# Mutating an antibody Fv against a Nocardia Hsp90 ATPase activator homologue

The target is the Activator of Hsp90 ATPase homologue 1/2-like C-terminal domain-containing protein from Nocardia.

Target sequence: MCDTATAIELDHYYPHPPEKVWRALTAPTLMAQWMMEPIGFEPLAGNTFEMRTRPMPGQDFSGHIHGEVLEAVAPELLRMTWNDARSDTPTGWIITWQLRPEGHGTRILFSHTGFAPDYPLMQRARSIMSPGWAAMLDNLDTVLTRAN

Starting Fv, numbered sequentially along each chain: VH: DVQLQESGPSLVKPSQTLSLTCSVTGDSITSDLWSWIRKFPGNRLEYMGYVLGEGGTEYNPSLKSRISITRDTSKNQYYLDLNSVTTEDTATYYCANLLGGYWGQGTLVTVSA VL: DIVLTQSPATLSVTPGNSVSLSCRASQSVRKYLHWYQQKSHESPRLLIKAATTRASGIPSRFSGSGSGTDFTLSINSVETEDFGMYFCQQLYREPITFGGGTKLEIK

This is the structural model for those sequences.
């Protein structure tokens, strides 16, 4: 398996139907249980939202997220930007959740792209964020199990 | 508080491999960027390379044929190997987290026949 | 490689006076420039990160300014403990590079 320096790519199977998984990805009260609660989020292309997460010390990244939904195709695909609300310089980061039916469940193919390979701060950010995203995908499993 | 400490030999013969260890305490090396830097006589600093917590590396092109940086997350250590050294590799070697501004004490390595 | 040129190479100052140290990059590093102090027999100490932000525990007499290619470290009212070497470092593009240094010495 080849891991590129430009992306975080994760793969996680959930024994739940795609519509249930989609709801957990897109309903703010459910998102708050496995990730963080967005302000203003709707799964509709062009919609903008904000979130708060921890700052990354030593990075040019405040922890105040401003995002825009680029594409939302229920229950298959959610694609969005991921920028620093306190910066006028775009990160170039794109987050993609792709849901594929598999048996009686759902496979999420997660990606976070835009990490420039020759830019030390972005490589550090990739190293920090990768286990963070993996932990959030594990939390989603727990939320889905409880939310029958 | 992050602390870094270099260890290894202070004297290496030409053509051998220089091998150093950086021990990190106060933070886990499983994420972040962990570097080696050296200071030559005459106060010139040279960035040598880094290893990321997940194992990816970047090396100064001036060293790329001779350098290897690795890590062992279970020991919270990372390592420098510099092959085929010459007397021009005599320097004080530092391990550092450059973005956080944490440096080890430095260890003088002399390359001499 | 991005070359960082520091000037002057040596700066003699009487304690109590103020000084400015220059670092010039061969191409833009935006704000991704750090300043370090290194006293004899010590490891480098981060003074200023990202061109302008003082590191934790650094006295307010140290300040940084600039972006792009031209950067300045200012020391207001130099104290005797401030003598030593000062280096700039860019973190914008690989390979990471350092300037040649400025020696601050007592006049």
């Amino acid at each position: 398996m080849c891991d590129t320096a430009t992306a975080i790519e994760l793969d996680h199977y959930y024994p739940h139907p795609p519509e249930k998984v989609w709801r957990a990805l897109t309903a703010p009260t459910l998102m708050a249980q496995w990730m963080m609660e967005p302000i203003g989020f709707e799964p509709l292309a062009g919609n903008t939202f904000e979130m708060r997460t921890r700052p990354m010390p030593g990075q040019d990244f405040s922890g105040h997220i401003h995002g825009e939904v680029l594409e939302a195709v229920a229950p298959e695909l959610l694609r969005m930007t991921w920028n620093d609300a306190r910066s006028d310089t775009p990160t170039g980061w794109i987050i993609t959740w792709q849901l594929r039916p598999e048996g009686h469940g759902t496979r999420i193919l997660f990606s976070h792209t835009g990490f420039a390979p020759d830019y030390p701060l972005m490589q550090r950010a990739r190293s920090i964020m990768s286990p963070g995203w993996a932990a959030m995908l594990d939390n989603l499993d727990t939320v889905l199990t409880r939310a029958n | 508080d992050v602390q870094l400490q270099e260890s290894g030999p202070s004297l290496v013969k030409p053509s051998q491999t220089l091998s150093l260890t950086c021990s990190v305490t106060g933070d886990s090396i499983t994420s972040d960027l962990w570097s080696w830097i050296r200071k030559f006589p005459g106060n010139r600093l040279e960035y040598m390379g880094y290893v990321l917590g997940e194992g990816g590396t970047e090396y100064n092109p001036s060293l790329k044929s001779r350098i290897s940086i690795t890590r062992d997350t279970s020991k919270n250590q990372y390592y420098l190997d510099l092959n085929s050294v010459t007397t021009e590799d005599t320097a004080t070697y530092y391990c550092a987290n450059l973005l956080g501004g944490y440096w080890g004490q430095g260890t003088l390595v002399t390359v001499s026949a | 490689d991005i070359v960082l040129t520091q000037s002057p190479a040596t700066l003699s100052v009487t304690p109590g006076n103020s000084v400015s140290l220059s670092c010039r990059a061969s191409q833009s590093v935006r704000k991704y420039l750090h300043w370090y102090q290194q006293k004899s027999h010590e490891s480098p100490r981060l003074l200023i990160k990202a061109a302008t932000t003082r590191a934790s525990g650094i006295p307010s007499r140290f300040s940084g300014s600039g972006s792009g290619t031209d950067f300045t470290l200012s020391i207001n009212s130099v104290e005797t403990e401030d003598f030593g070497m000062y280096f700039c470092q860019q973190l914008y593009r690989e390979p990471i590079t350092f300037g040649g240094g400025t020696k601050l010495e007592i006049k």

All structures and outcomes here come from prediction, and none has been measured.

## Trial 1: light-chain Tyr92Asp

Light-chain Tyr92, in CDR-L3, rests against target Tyr119. With aspartate in its place the Fv ranks far better and becomes the working design.

Asp92 only grazes target Asp118, Tyr119 and Pro120, so no new contact explains the gain. The tyrosine may have fitted this spot poorly.

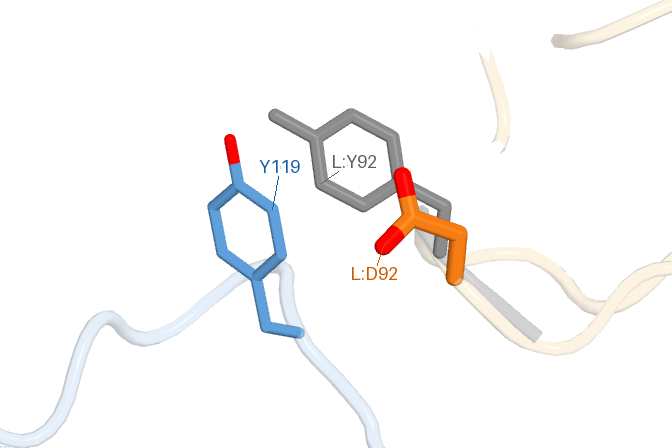
Light-chain Tyr92Asp beside target Tyr119, with the old side chain in gray, the new one in orange and the target in blue. Here and below, any dashes link polar atoms that lie close in one sampled model; a bond that most other predictions lack is treated as absent in the text.

## Trial 2: heavy-chain Gly100Asp

Heavy-chain Gly100, in CDR-H3, has no consistent contact with the target. Aspartate ranks far better, and the mutation is kept.

Asp100 forms a salt bridge with target Arg124, and neighboring heavy-chain Leu99 gains packing against target Pro120. The likely reason is charge pairing: an arginine can engage more than one carboxylate, and this one already pairs with heavy-chain Asp32.

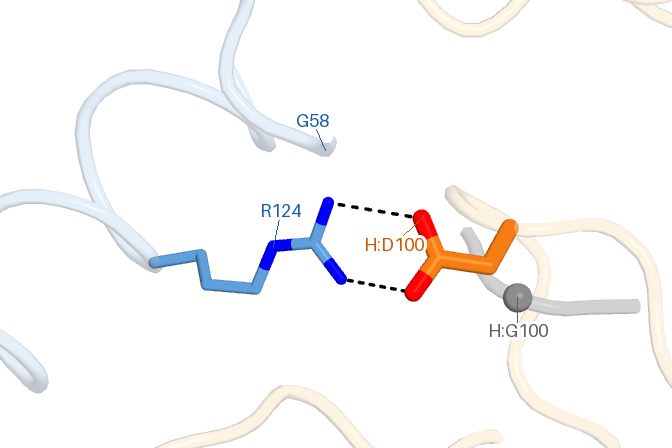
Heavy-chain Gly100Asp with target Gly58 and Arg124.

## Trial 3: heavy-chain Leu52Ala + light-chain Arg93Gly

Heavy-chain Leu52, in CDR-H2, lies against target Gln123 and Ser127. Light-chain Arg93, in CDR-L3, touches and hydrogen-bonds to target Tyr119. Shortening both ranks far worse, so the working design stands.

The prediction no longer places the antibody with confidence, leaving no contacts to interpret. Removing support from two parts of the interface could be responsible, as could the flexibility of glycine, but neither mutation can be blamed individually.

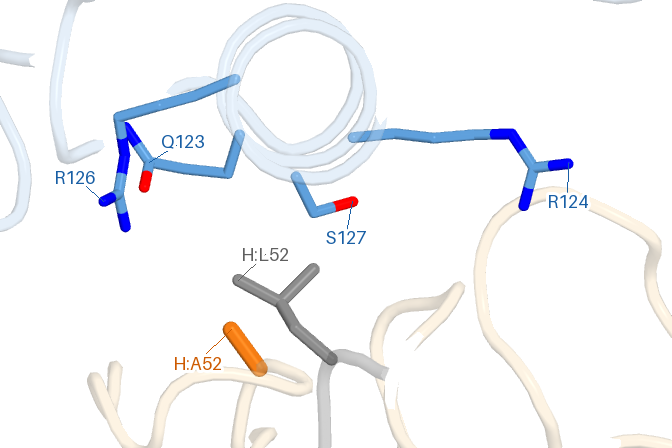
Heavy-chain Leu52Ala with target Gln123, Arg124, Arg126 and Ser127.

## Trial 4: heavy-chain Ser31Asn + Glu58Phe

Heavy-chain Ser31, in CDR-H1, touches target Ile128, while Glu58, in CDR-H2, makes no lasting target contact. The pair ranks better, and both mutations join the working design.

Asn31 still touches Ile128, and Phe58 has no stable partner on the target either. Heavy-chain Glu54 gains a hydrogen bond to target Ser127, and a close approach of like charges between light-chain Glu94 and target Asp118 disappears. Heavy-chain Leu33 and Leu52 lose their packing on target Arg124 and Ser127, respectively. A small resettling of the interface may explain the gain, though which mutation drives it is unknown.

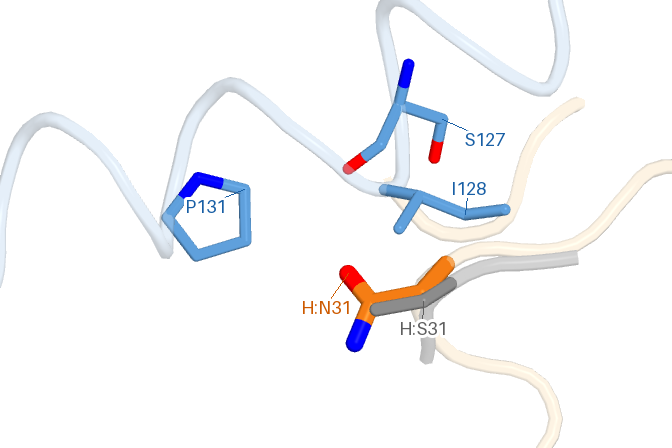
Heavy-chain Ser31Asn with target Ser127, Ile128 and Pro131.

## Trial 5: light-chain Tyr32Lys + Leu91Phe

Light-chain Tyr32, in CDR-L1, hydrogen-bonds to target Asp60, and both it and Leu91, in CDR-L3, touch target Leu121. The double mutant ranks about the same and is not kept.

Both new side chains still reach Leu121. Lys32 forms a salt bridge with Asp60, but light-chain Lys31 loses its own, so the design probably just trades one charge pair for another.

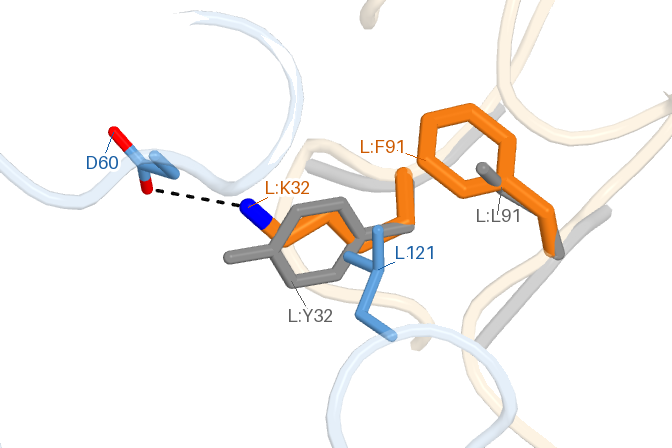
Light-chain Tyr32Lys + Leu91Phe with target Asp60 and Leu121.

## Trial 6: light-chain Lys31Arg

Light-chain Lys31, in CDR-L1, lies against target Asp60 and forms a salt bridge with it. Arginine leaves the ranking essentially unchanged, and lysine stays.

Arg31 preserves the bridge without the packing. Either positive side chain seems able to serve this aspartate.

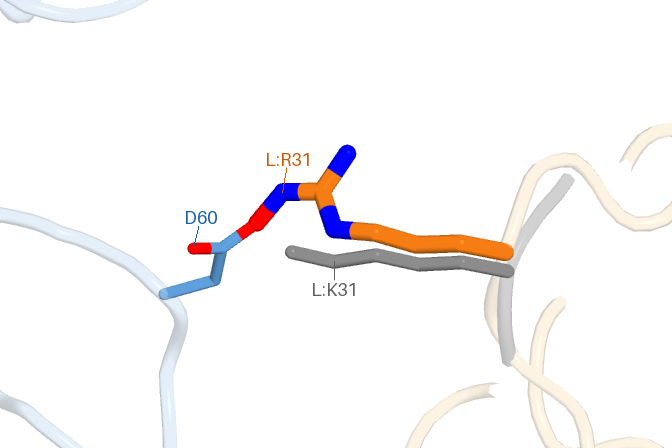
Light-chain Lys31Arg with target Asp60.

## Trial 7: heavy-chain Leu52Phe

In the working design, heavy-chain Leu52 contacts target Gln123. Phenylalanine ranks far worse and is discarded.

The ring sits against target Arg126 instead. Heavy-chain Glu54 loses its hydrogen bond to target Ser127, while heavy-chain Leu33 regains contact with target Arg124. A bulky, rigid ring plausibly disturbs how CDR-H2 meets the target helix.

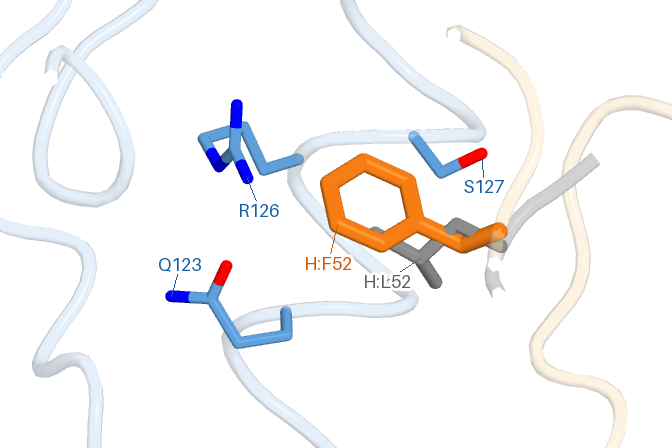
Heavy-chain Leu52Phe with target Gln123, Arg126 and Ser127.

## Trial 8: light-chain Tyr32Trp

Light-chain Tyr32 offers a hydrogen bond to target Asp60 and a packing surface to target Leu121. The tryptophan variant ranks about level with the working design and is set aside.

Trp32 lies against both residues but makes no hydrogen bond. Either the larger ring compensates or that bond contributes little.

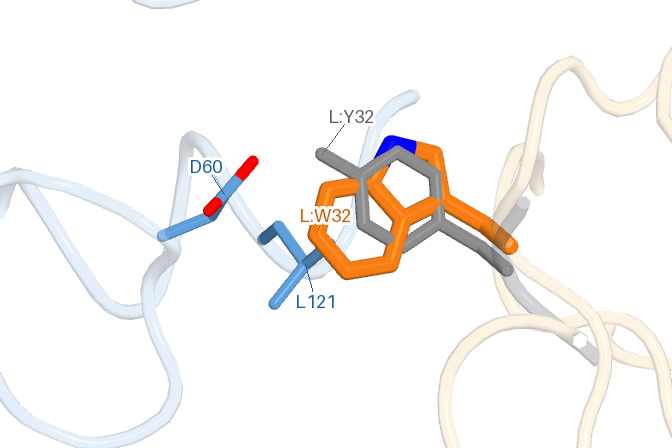
Light-chain Tyr32Trp with target Asp60 and Leu121.

## Trial 9: light-chain Tyr32His

Histidine puts a smaller ring where light-chain Tyr32 meets target Asp60 and Leu121. The ranking hardly moves, so tyrosine remains.

His32 keeps Leu121 and exchanges Asp60 for a hydrogen bond and packing with target Tyr119. Light-chain Arg30 also picks up Tyr119 as light-chain Arg93 lets go of it, and heavy-chain Asp32 gains packing on target Arg124. The contacts appear to be redistributed without net benefit.

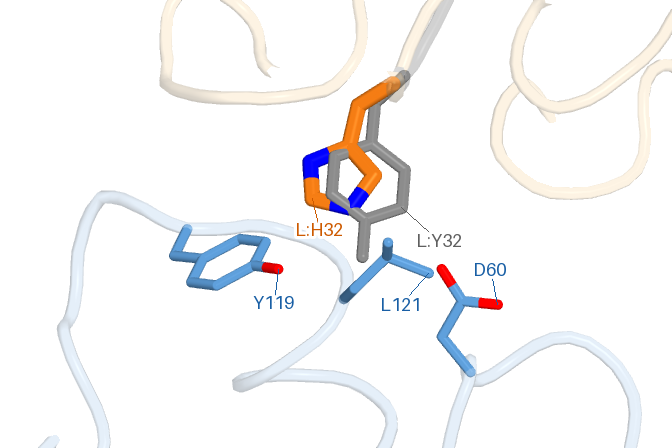
Light-chain Tyr32His with target Asp60, Tyr119 and Leu121.

## Trial 10: light-chain Asp92Gly

In the working design, light-chain Asp92 now rests on target Tyr119. Removing its side chain ranks about the same, and the mutation is not adopted.

Gly92 only brushes target Asp118, Tyr119 and Pro120, while light-chain Arg30 gains packing and a hydrogen bond with target Thr89. This suggests that the gain in trial 1 owes more to losing tyrosine than to adding a carboxylate.

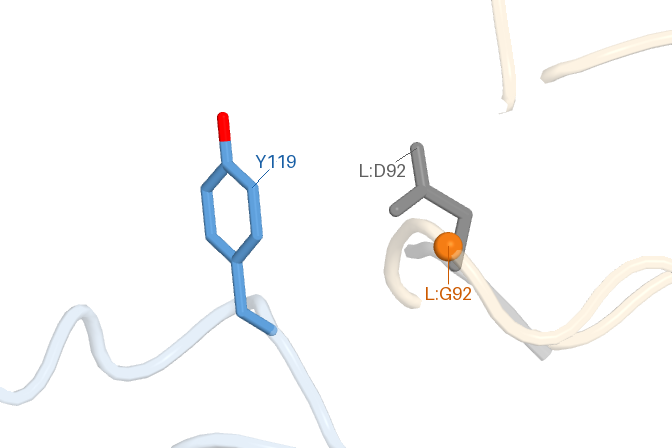
Light-chain Asp92Gly with target Tyr119.

## Trial 11: heavy-chain Asp100Gly

Heavy-chain Asp100, a salt-bridge partner of target Arg124, returns to the starting glycine. The result ranks far worse, and aspartate is retained.

The bridge is gone. Heavy-chain Asn31 also loses target Ile128, and heavy-chain Leu33 and Leu99 lose target Pro120. New packing by heavy-chain Leu98 on Pro120 and Arg124, and by Leu33 on Arg124, does not make up for it. Together with trial 2, this suggests that the charge pair helps position the heavy-chain loops on the helix.

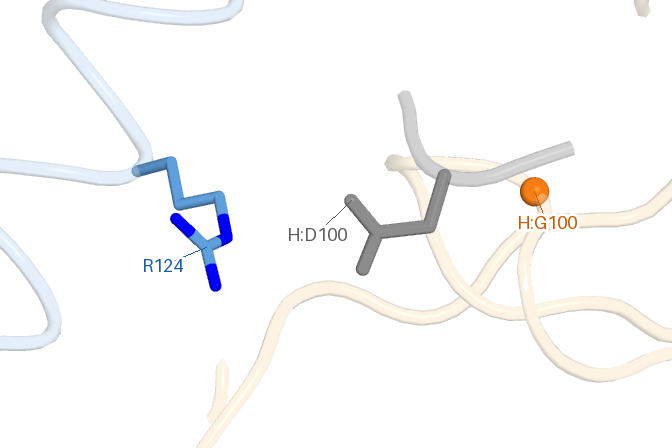
Heavy-chain Asp100Gly with target Arg124.

## Trial 12: light-chain Tyr32Arg

Arginine brings a positive charge to the spot where light-chain Tyr32 contacts target Asp60 and Leu121. It ranks roughly even with tyrosine and is not carried forward.

Arg32 touches Leu121 but forms no bridge to Asp60, and light-chain Lys31 loses its bridge too. Light-chain Arg30 gains contact with target Thr89. Every residue tried at position 32 keeps Leu121, whereas the polar bonds to Asp60 look dispensable.

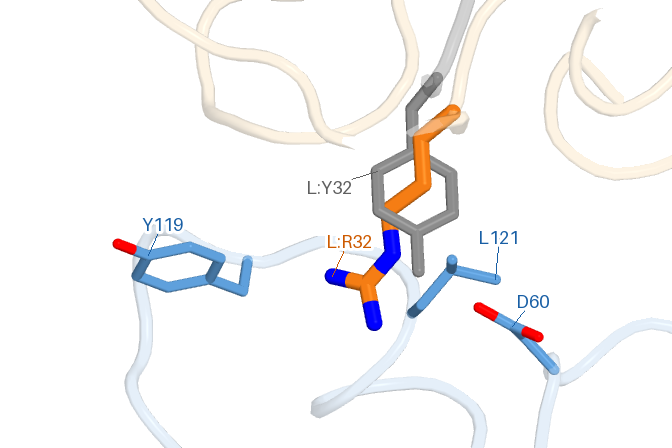
Light-chain Tyr32Arg with target Asp60, Tyr119 and Leu121.

## Trial 13: light-chain Asp92Trp

A large aromatic replaces light-chain Asp92, which touches target Tyr119. There is no clear change in rank, and the working design holds.

Trp92 also lies against Tyr119. Since tryptophan is tolerated, bulk alone seems a poor explanation for the original tyrosine ranking worse, although the heavy chain has changed since that comparison.

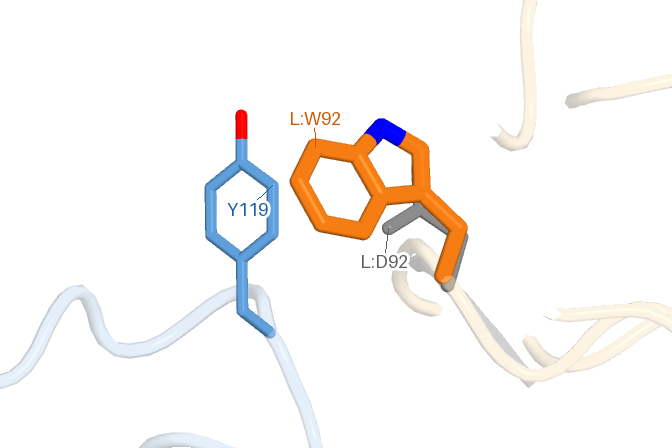
Light-chain Asp92Trp with target Tyr119.

## Trial 14: light-chain Asp92Glu

Glutamate lengthens light-chain Asp92 by one carbon, keeping its charge beside target Tyr119. The two rank about equally, so aspartate stays.

Glu92 maintains the Tyr119 contact. With glycine, tryptophan and both acids performing alike, this position appears permissive, and the contacts do not reveal why tyrosine differs.

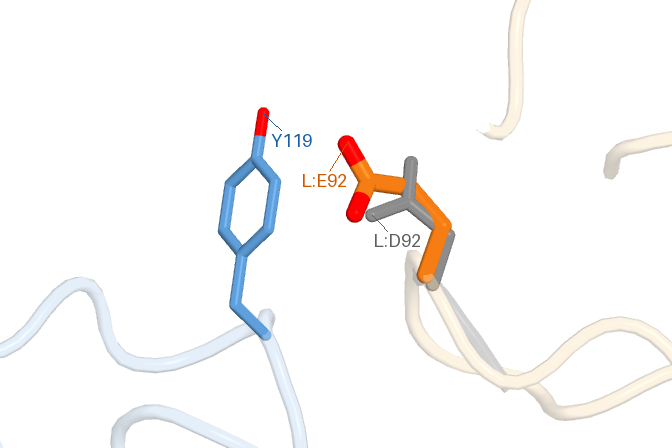
Light-chain Asp92Glu with target Tyr119.

## Trial 15: heavy-chain Leu52Asn

Heavy-chain Leu52, which rests on target Gln123, becomes a polar residue of similar size. The variant ranks about the same and is not kept.

Asn52 makes only glancing contact with target Ser127, and heavy-chain Glu54 loses its hydrogen bond there. Heavy-chain Asn31, Asp32 and Leu33 gain packing on target Ser127, Arg124 and Gln123, respectively. Size may matter more than hydrophobicity at position 52. Phenylalanine costs the same hydrogen bond, so that loss alone is unlikely to explain trial 7.

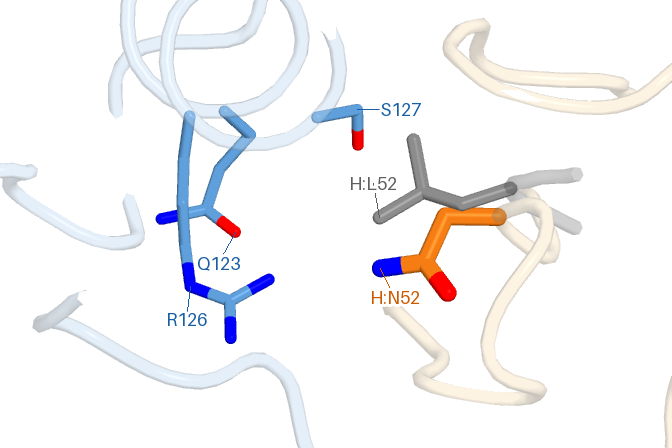
Heavy-chain Leu52Asn with target Gln123, Arg126 and Ser127.

## Trial 16: heavy-chain Leu99Ile + Asp100Asn

In CDR-H3, heavy-chain Leu99 nestles against target Pro120, Leu121 and Arg124, and Asp100 pairs with that arginine. The double mutant ranks worse and is dropped.

Ile99 keeps Leu121 and Arg124 but trades Pro120 for target Gly58. Neutral Asn100 only skims Gly58 and Arg124. Heavy-chain Glu54 loses its hydrogen bond to target Ser127, although heavy-chain Asp32, Leu33 and Leu52 add packing on the helix. Given trials 2 and 11, the missing charge is the likeliest cause, but the isoleucine may contribute.

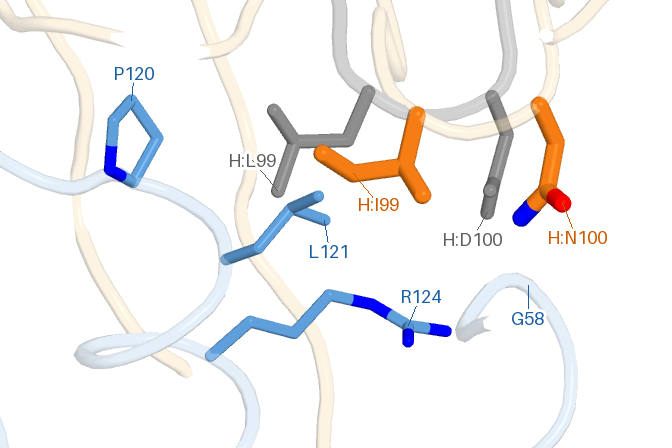
Heavy-chain Leu99Ile + Asp100Asn with target Gly58, Pro120, Leu121 and Arg124.

## The final design

The best design overall is the one from trial 4, carrying light-chain Tyr92Asp and heavy-chain Ser31Asn + Glu58Phe + Gly100Asp. It ranks far better than the start, and its interface is predicted with confidence.

Final sequence: VH: DVQLQESGPSLVKPSQTLSLTCSVTGDSITNDLWSWIRKFPGNRLEYMGYVLGEGGTFYNPSLKSRISITRDTSKNQYYLDLNSVTTEDTATYYCANLLDGYWGQGTLVTVSA VL: DIVLTQSPATLSVTPGNSVSLSCRASQSVRKYLHWYQQKSHESPRLLIKAATTRASGIPSRFSGSGSGTDFTLSINSVETEDFGMYFCQQLDREPITFGGGTKLEIK

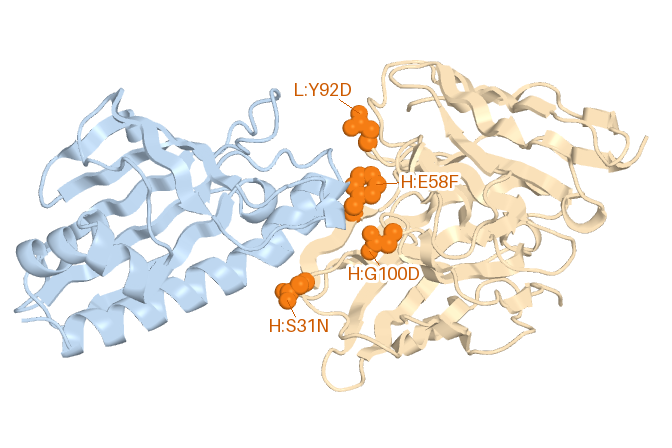
The whole final complex, with the target in pale blue, the binder in pale orange and the side chains that differ from the start as orange spheres.

## What this target wants from a binder

Most clearly, the predictions favor negative charge at target Arg124, supplied by heavy-chain Asp100 alongside Asp32. Next to it, the modelled interface covers target Pro120 with heavy-chain Leu33 and Leu99 and light-chain Ile96. Target Leu121 is covered by heavy-chain Leu99 and light-chain Tyr32 and Leu91, so nonpolar surface appears to suit both residues.

At the edges, light-chain Glu94 makes a backbone hydrogen bond with target Asp118, and heavy-chain Glu54 hydrogen-bonds to target Ser127, though neither is tested by mutation. Heavy-chain position 52 does best with a medium side chain such as leucine or asparagine, and heavy-chain Asn31 and Phe58 are favored as a pair. The light chain is more forgiving: position 31 accepts lysine or arginine, position 32 takes aromatic or long basic residues that reach target Leu121, and position 92 tolerates a wide range of sizes.

The predictions disfavor tyrosine at light-chain 92, phenylalanine at heavy-chain 52, trimming heavy-chain 52 and light-chain 93 together, and giving up the carboxylate at heavy-chain 100.